Substitutions in a nanobody modelled against the nitrite reductase small subunit

The target is the nitrite reductase (NADH) small subunit from Mycobacteriaceae.

Target sequence: MTLLNDVKTWTTACRYDFLIPNRGVGVLLPDGAQAALFRLDDGTVHAVGNIDPFSGAAVMSRGIVGDRGGRATVQSPIKKQAFALDDGTCLDDPDHSLPVYETRITPDGEVQLAS

Starting nanobody, numbered sequentially like the target: QVQLQESGGGLVQAGGSLRLSCAASGRDYVFFTMGWFRQAPGKEREFVTAIRAFPEIANYADSVKGRFTISRDNAKNTAYLQMNSLKPEDTAVYYCAGTTSTSPSSGLNFDYWGQGTQVTVSS

Computed backbone of the complex, before any changes:
Amino acid sequence: MTLLNDVKTWTTACRYDFLIPNRGVGVLLPDGAQAALFRLDDGTVHAVGNIDPFSGAAVMSRGIVGDRGGRATVQSPIKKQAFALDDGTCLDDPDHSLPVYETRITPDGEVQLAS
Amino acid sequence: QVQLQESGGGLVQAGGSLRLSCAASGRDYVFFTMGWFRQAPGKEREFVTAIRAFPEIANYADSVKGRFTISRDNAKNTAYLQMNSLKPEDTAVYYCAGTTSTSPSSGLNFDYWGQGTQVTVSS
Repeated sequence: MTLLNDVKTWTTACRYDFLIPNRGVGVLLPDGAQAALFRLDDGTVHAVGNIDPFSGAAVMSRGIVGDRGGRATVQSPIKKQAFALDDGTCLDDPDHSLPVYETRITPDGEVQLAS
Repeated sequence: QVQLQESGGGLVQAGGSLRLSCAASGRDYVFFTMGWFRQAPGKEREFVTAIRAFPEIANYADSVKGRFTISRDNAKNTAYLQMNSLKPEDTAVYYCAGTTSTSPSSGLNFDYWGQGTQVTVSS
């Protein structure tokens, strides 16, 4: 018997066309984690953790989308630290990061996150 | 398991047209980006065109602009390449490529590749 150690759970968040560019939405995952989902101006979709590690509050979906050095970022609305959306790294403090969640779109146009 | 399958290649006279298709076998998600690359004998593989699903935007290599048109049908998970005004220098093996990631890193990052289809343009 072979165990599947890398099974992903896909959670439907919303329709792609529901996302407003540069506005985040919060997504509750099955394990209780909260994600922040963003659609950018170029149409790409990114999902990161919703917990701001500097304040402990679940607020990253309300963060300000920006750009730093060609990398898309989200800035915490509370403490103003910026996190790269591609890998979750805090650009102002390398000791902190957000988890990053894989995203995909179904044939019906629903955005899904892996956990 | 997702696979890409090209079709529509063949022999055509210069000035003629061909339409290539690339069908993806998976049904759980669309490819966020699908595209075409080509490789002539003794040359490096080169980008031809790509189309993003959301928003639907196409990009073209300068050498094919105005002659080639990429389109896609997300319900069939299929991309099409209409090649018009073909030239002998378009002769190559054409490869379909795709990615399912909705957050590609910089540039065109493709995870899935077809086996290729030969296009030969004679004068």

All structures and outcomes described here are computed predictions, and none has been confirmed by experiment.

(1) The first mutant is Arg52Leu + Phe54Tyr, in the binder's CDR2. In the starting design, the initial parent sequence, Arg52 hydrogen-bonds to the backbone of target Asp42, while Phe54 rests against target Tyr16 and Ile105 and bonds to Tyr16 through its backbone. In this mutant, predicted binding is weaker than in the parent sequence. No reliable binding geometry emerges, although leucine's inability to replace the arginine hydrogen bond may contribute.

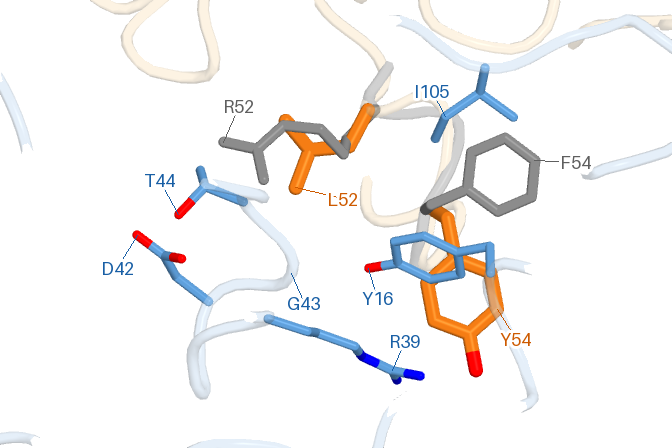
Phe54Tyr and Arg52Leu are overlaid on the parent pose near target Tyr16, Asp42 and Ile105, with old side chains gray, new ones orange and target residues blue. These views use one predicted model apiece and draw its polar contacts as dashes; the discussion ignores those that don't recur across predictions.

(2) Thr102Lys + Pro104Thr alters CDR3. Thr102 hydrogen-bonds to target Val45 and Thr103 and lies against target Arg104 and Ile105, whereas Pro104 only grazes target Thr44. With these substitutions, predicted affinity falls sharply. The binder cannot be placed with confidence; a long, positive lysine plausibly fits poorly in a threonine-sized site beside a target arginine.

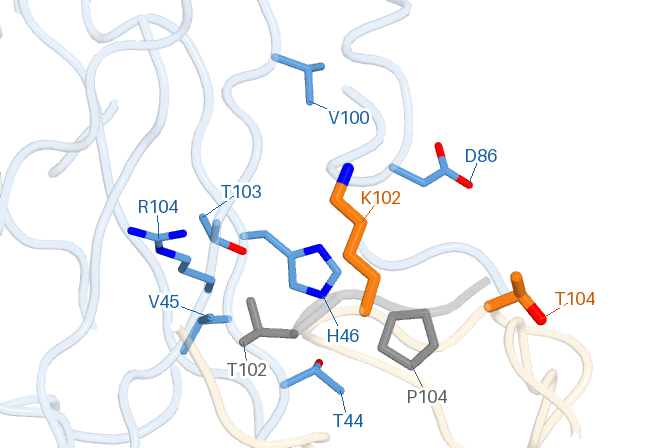
Thr102Lys and Pro104Thr are shown with target Thr44, Val45, Thr103 and Arg104.

(3) Val30Ile + Ser101Asp + Ser105Thr + Gly107Phe spans CDR1 and CDR3. Of the original residues, only Val30 has steady contacts, pairing backbone to backbone with target Ile105 and touching both it and target Pro107. Against the parent sequence, the mutant is predicted to bind more tightly, and all four substitutions are carried forward. Ile30 keeps the valine's contacts, binder Thr102 now also presses against target Thr103, and binder Phe54 loses its backbone bond to target Tyr16. Isoleucine may cover the nonpolar patch more fully, but its contribution is not isolated.

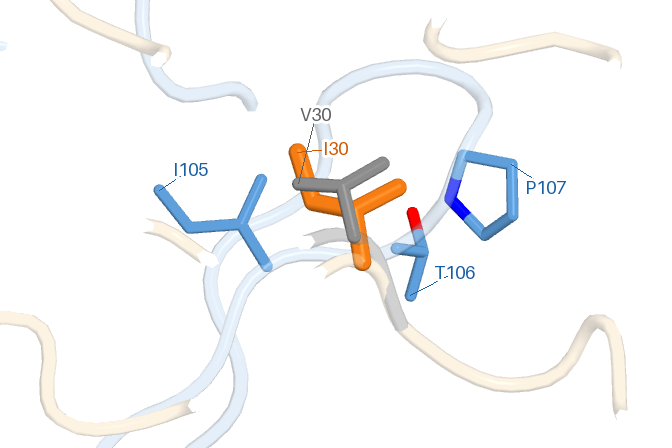
Val30Ile is shown with target Ile105, Thr106 and Pro107.

(4) The next mutant is Asp28Tyr + Tyr29Gln + Phe32Ile + Phe54Tyr. Asp28 skims the target around Thr106, Tyr29 leans on target Arg104, Phe32 covers target Thr44 and Ile105, and Phe54 meets target Tyr16 and Ile105. The mutant loses predicted affinity. Gln29 and Tyr54 keep their partners, Tyr54 restoring the backbone bond to Tyr16, but Ile32 scarcely reaches Ile105. Binder Arg52 shifts its bond from target Asp42 to Gly43, and binder Thr102 loses some of its hold on target Val45 and Thr103. Removal of the broad ring at position 32 is one plausible cause.

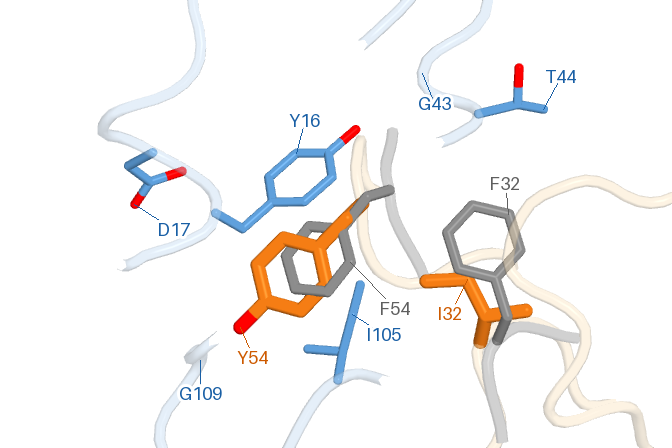
Phe54Tyr and Phe32Ile are shown with target Tyr16, Thr44 and Ile105.

(5) Phe54Leu + Ala58Thr replaces the CDR2 ring lying against target Tyr16 and Ile105, along with an alanine that has no steady contact. In this mutant, modelled binding is far weaker than in the parent sequence. Its placement is uncertain. Leucine preserves hydrophobicity, so the result may reflect a need for a flat aromatic surface beside Tyr16.

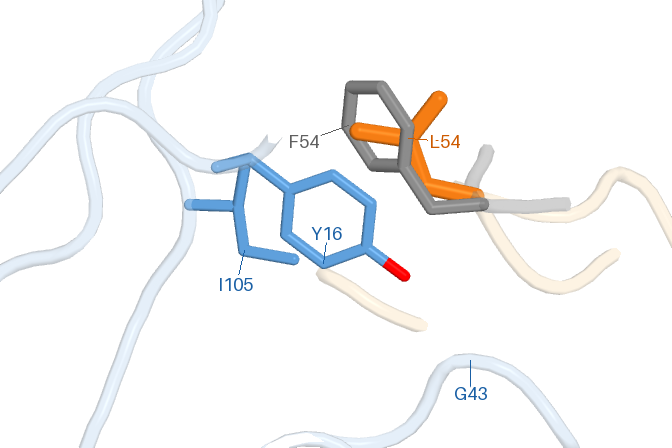
Phe54Leu is shown with target Tyr16, Gly43 and Ile105.

(6) Arg27Lys + Phe54Tyr + Pro55Thr + Ser103Arg involves all three binding loops. Arg27 brushes target Pro107, Phe54 contacts target Tyr16 and Ile105, Pro55 grazes target Asp42 and Gly43, and Ser103 sits against target His46. With these substitutions, computed affinity drops steeply. There is no dependable pose to inspect, but arginine may be too bulky for the serine's place.

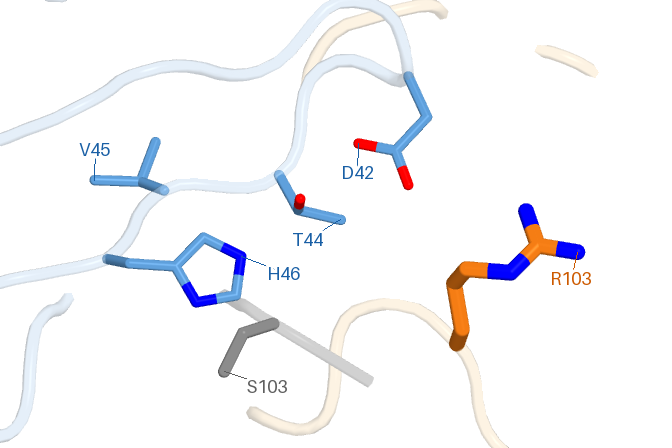
Ser103Arg is overlaid on the parent pose near target Thr44, Val45 and His46.

(7) Ile57Arg + Pro104Arg changes two peripheral residues: Ile57 in CDR2 has no steady contact, and Pro104 in CDR3 lightly touches target Thr44. Compared with the parent sequence, the mutant is predicted to bind more tightly, and it becomes the new parent. Neither arginine gains a contact. Binder Thr105 now meets target Asp42, while binder Thr102 gives up a bond to target Val45 and its packing against target Thr103, keeping the backbone pairing. Added positive charge may suit the target's acidic Asp41 and Asp42, though the contacts alone do not explain the gain.

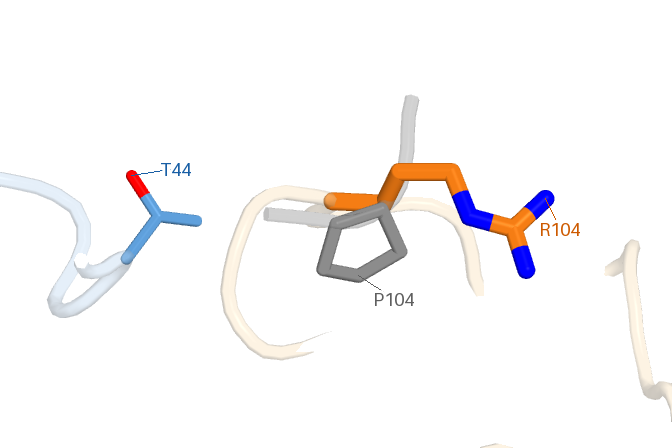
Pro104Arg is shown with target Thr44.

(8) Thr100Glu + Thr102Glu introduces two acidic side chains into CDR3. Thr100 just reaches target Thr103, while Thr102 bonds to target Val45 and Thr103 and lies against target Arg104 and Ile105. The mutant loses much of its predicted affinity and has no well-defined pose. Despite the nearby target arginine, partly burying a carboxylate at position 102 is probably costly.

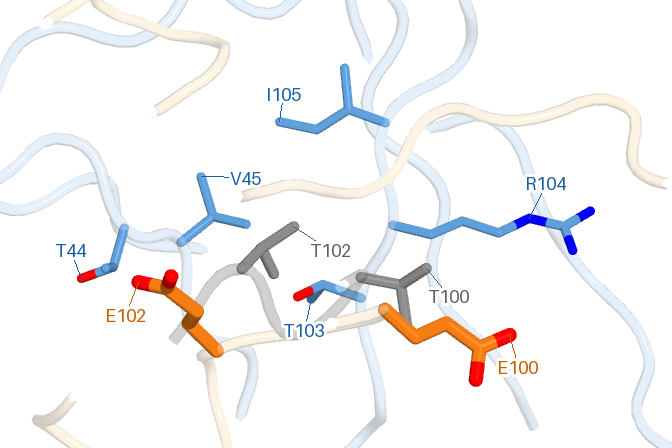
Thr102Glu and Thr100Glu are shown with target Val45, Thr103, Arg104 and Ile105.

(9) In Tyr29Glu + Ile30Lys + Phe54Gln + Pro55Leu, the replaced CDR1 pair covers target Arg104, Ile105 and Pro107. Phe54 adjoins target Tyr16 and Ile105, and Pro55 skims target Asp42 and Gly43. In this mutant, the predicted association is far weaker than in the parent sequence. The new contacts cannot be established, but charged or polar groups at positions 29, 30 and 54 would likely disrupt the nonpolar packing around target Ile105.

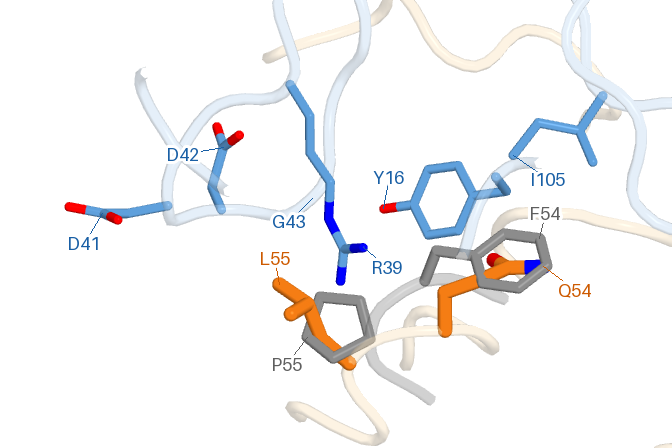
Phe54Gln and Pro55Leu are shown with target Tyr16, Asp42, Gly43 and Ile105.

(10) Tyr29Leu + Ser103Leu replaces the ring against target Arg104 and a serine that now only brushes target Thr44, Val45 and His46. With the two leucines, expected affinity falls sharply, and the binding geometry is unresolved. Leucine may be a poor substitute for a ring lying along arginine, too large for position 103, or both.

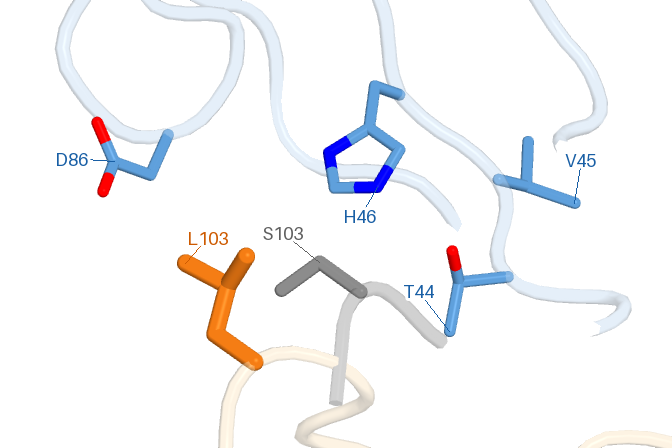
Ser103Leu is overlaid on the parent pose near target Thr44, Val45 and His46.

(11) Ile30His + Thr102Asn alters both residues that pair backbone to backbone with the target's strands, Ile30 with Ile105 and Thr102 with Val45. Relative to the parent sequence, the mutant is predicted to bind far more weakly. No trustworthy pose results. Both original residues are β-branched, a shape that favors extended backbones and may help these pairings form; neither replacement shares it.

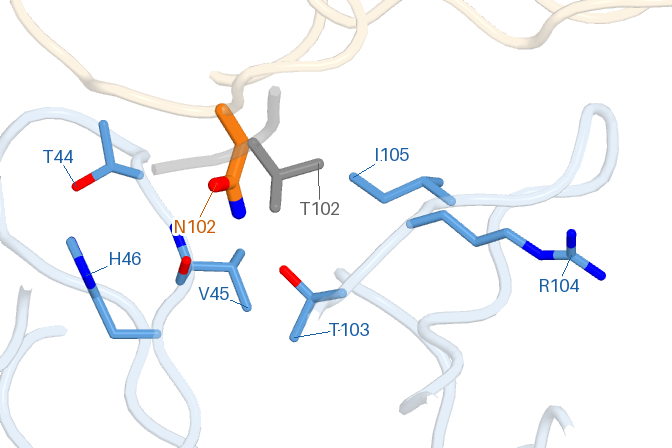
Thr102Asn is overlaid on the parent pose near target Val45, Thr103, Arg104 and Ile105.

(12) Asp28Gly + Tyr29Lys + Arg104Tyr + Thr105Ile changes CDR1 and CDR3. Asp28 skirts the target around Thr106, Tyr29 rests on target Arg104, binder Arg104 grazes target Thr44, and Thr105 contacts target Asp42. The mutant suffers a large loss of predicted affinity and cannot be positioned reliably. Lysine at position 29 would trade ring packing for a like charge beside the target arginine, which may explain part of the loss.

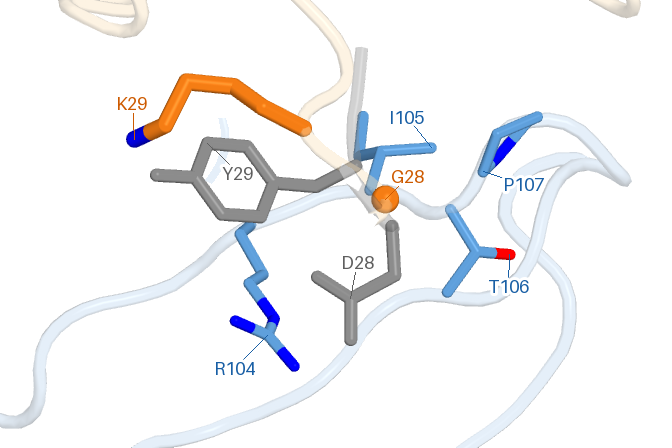
Tyr29Lys and Asp28Gly are overlaid on the parent pose near target Arg104, Thr106 and Pro107.

(13) Pro55Val + Leu108Arg replaces a CDR2 proline in marginal contact with target Asp42 and Gly43, and a CDR3 leucine with no steady partner. In this mutant, predicted binding is stronger than in the parent sequence, and both substitutions are retained. Val55 settles against target Tyr16, binder Phe54 extends to target Gly109, and binder Arg57 takes over from Thr105 against target Asp42. Valine may add nonpolar contact while freeing the loop from proline's constraint. Arg108 makes no steady contact, although an indirect contribution remains possible.

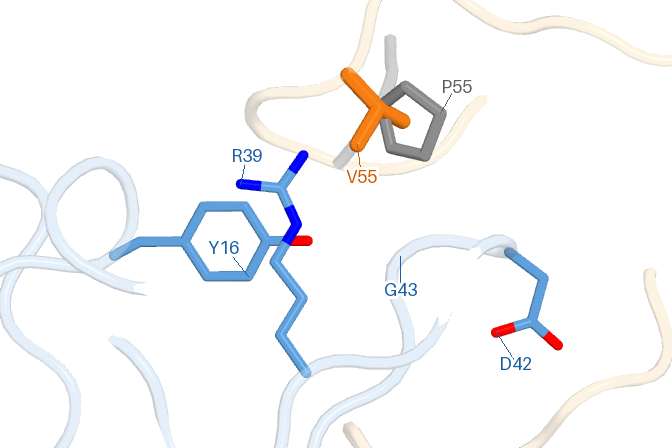
Pro55Val is shown with target Tyr16, Asp42 and Gly43.

(14) Tyr29Val + Thr102Pro alters two well-connected residues. Tyr29 now hydrogen-bonds to target Arg104 and Gln112 and lies along target Arg104 to Thr106, while Thr102 still bonds to target Val45 and Thr103. With these substitutions, modelled affinity falls steeply, leaving no credible pose. Proline lacks both a hydroxyl and an amide hydrogen, and valine lacks the phenolic ring, so both sites probably lose hydrogen bonds.

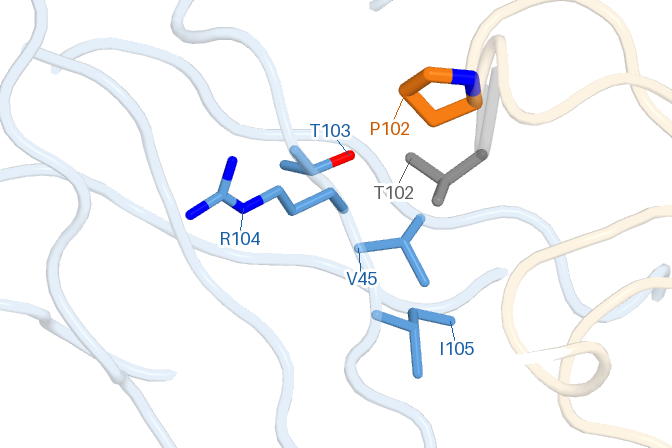
Thr102Pro is overlaid on the parent pose near target Val45, Thr103, Arg104 and Ile105.

(15) The next mutant is Arg57Trp + Thr102Ile. Arg57 bonds to the backbone of target Asp41 and lies against target Asp42, and Thr102 bridges target Val45 and Thr103. Set against the parent sequence, the mutant is predicted to bind more weakly. Trp57 has no steady contact, while Ile102 preserves the backbone pairing and packing but loses the hydrogen bond to Thr103. Isoleucine's β-branched shape seems to fit, and the lost polar interactions at either position could account for the decline.

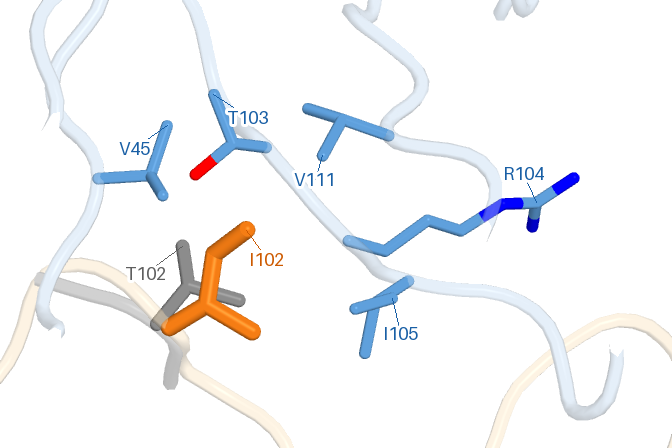
Thr102Ile is shown with target Val45, Thr103, Arg104 and Ile105.

(16) Phe32Tyr + Arg57Phe adds a hydroxyl to the ring covering target Gly43, Thr44 and Ile105, and replaces the arginine at target Asp41 and Asp42. The mutant loses a great deal of predicted affinity. Nevertheless, Tyr32 gains hydrogen bonds to the backbone of target Gly43 and Thr44, and binder Ser103 pairs with the backbone of target Val45. Phe57 still touches Asp42 but makes no bond to Asp41. The contacts do not readily explain so large a loss; removing positive charge from beside the acidic loop may contribute.

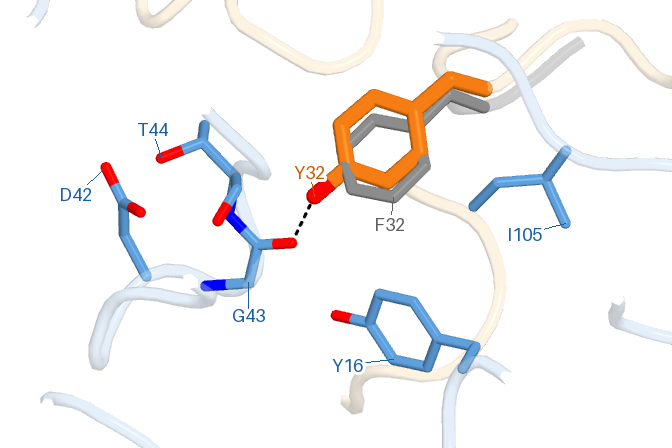
Phe32Tyr is shown with target Gly43, Thr44 and Ile105.

(17) Tyr29Phe + Ile30Met changes neighboring CDR1 residues. Tyr29 bonds to target Arg104 and Gln112, and Ile30 lies against target Ile105 and Pro107. In this mutant, computed binding is far weaker than in the parent sequence, and the pose is uncertain. Since both replacements are hydrophobic, the tyrosine hydroxyl, the branching of isoleucine, or both appear to matter.

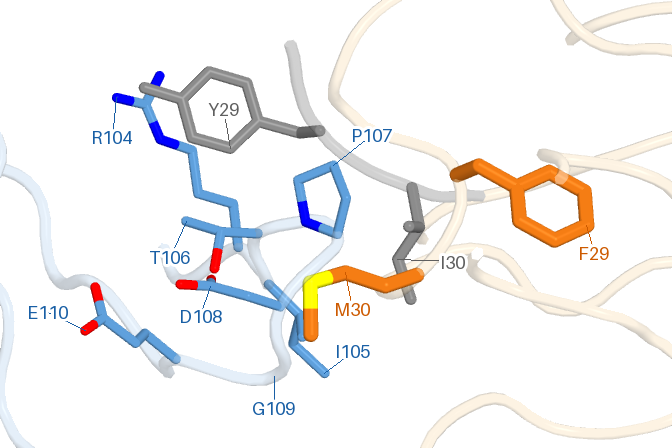
Tyr29Phe and Ile30Met are overlaid on the parent pose near target Arg104, Ile105, Thr106 and Pro107.

(18) Phe54Leu + Thr100Ala replaces the ring contacting target Tyr16, Ile105 and Gly109, and a threonine that only brushes target Thr103. With this pair, predicted affinity drops sharply, and no reliable geometry is obtained. Phe54Leu has now fared badly alongside two different peripheral substitutions, which suggests, without proving, that the missing ring is responsible.

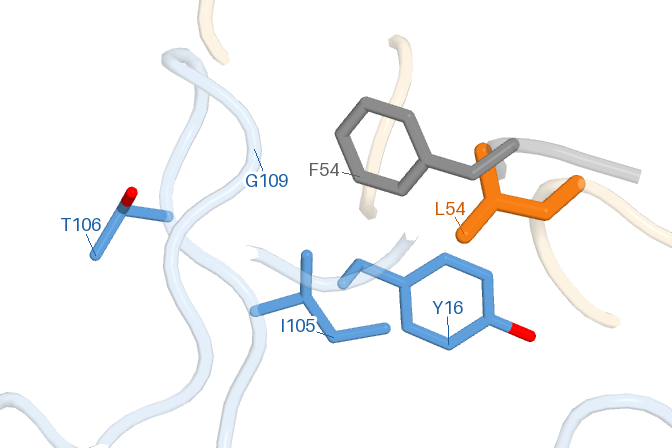
Phe54Leu is shown with target Tyr16, Ile105 and Gly109.

The best design is mutant 13, which has a confidently modelled interface and is predicted to bind far better than the starting nanobody. It carries Val30Ile + Pro55Val + Ile57Arg + Ser101Asp + Pro104Arg + Ser105Thr + Gly107Phe + Leu108Arg.

Final sequence: QVQLQESGGGLVQAGGSLRLSCAASGRDYIFFTMGWFRQAPGKEREFVTAIRAFVERANYADSVKGRFTISRDNAKNTAYLQMNSLKPEDTAVYYCAGTTDTSRTSFRNFDYWGQGTQVTVSS

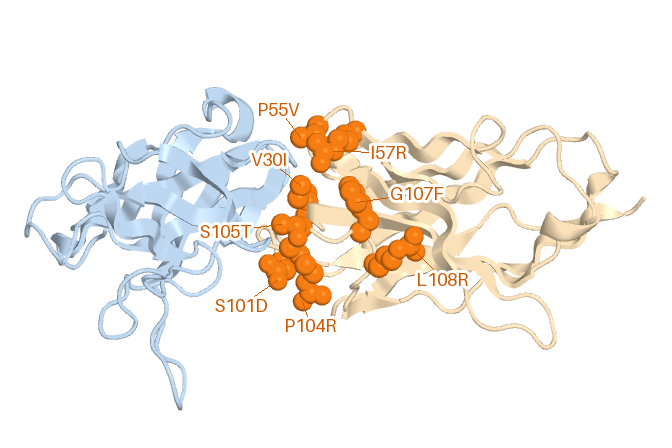
The whole final complex is shown with the target pale blue, the binder pale orange and side chains that differ from the start as orange spheres.

The predictions favor a binder that surrounds target Ile105 with nonpolar side chains and pairs with the target's backbone through positions 30 and 102. In CDR1, this means tyrosine at 29 to bond with target Arg104 and Gln112, a β-branched hydrophobic residue at 30, and phenylalanine at 32. In CDR2, they favor Phe54 and Val55 against target Tyr16, with arginines at 52 and 57 bonding to the backbone of the target's acidic loop at Asp41 and Asp42. In CDR3, Thr102 combines a compact branched shape with a hydroxyl for target Thr103, and the small Ser103 fits beside target His46.

The predictions disfavor mutants that put a charge, asparagine or proline at binder position 102, add bulk at 103, replace Ile30 with a polar or unbranched residue, or exchange either CDR2 arginine for a hydrophobic one. Even conservative changes to the binder's rings at 29, 32 and 54 occur only in mutants with weaker predicted binding. Because every mutant combines substitutions, these preferences for individual positions remain inferences.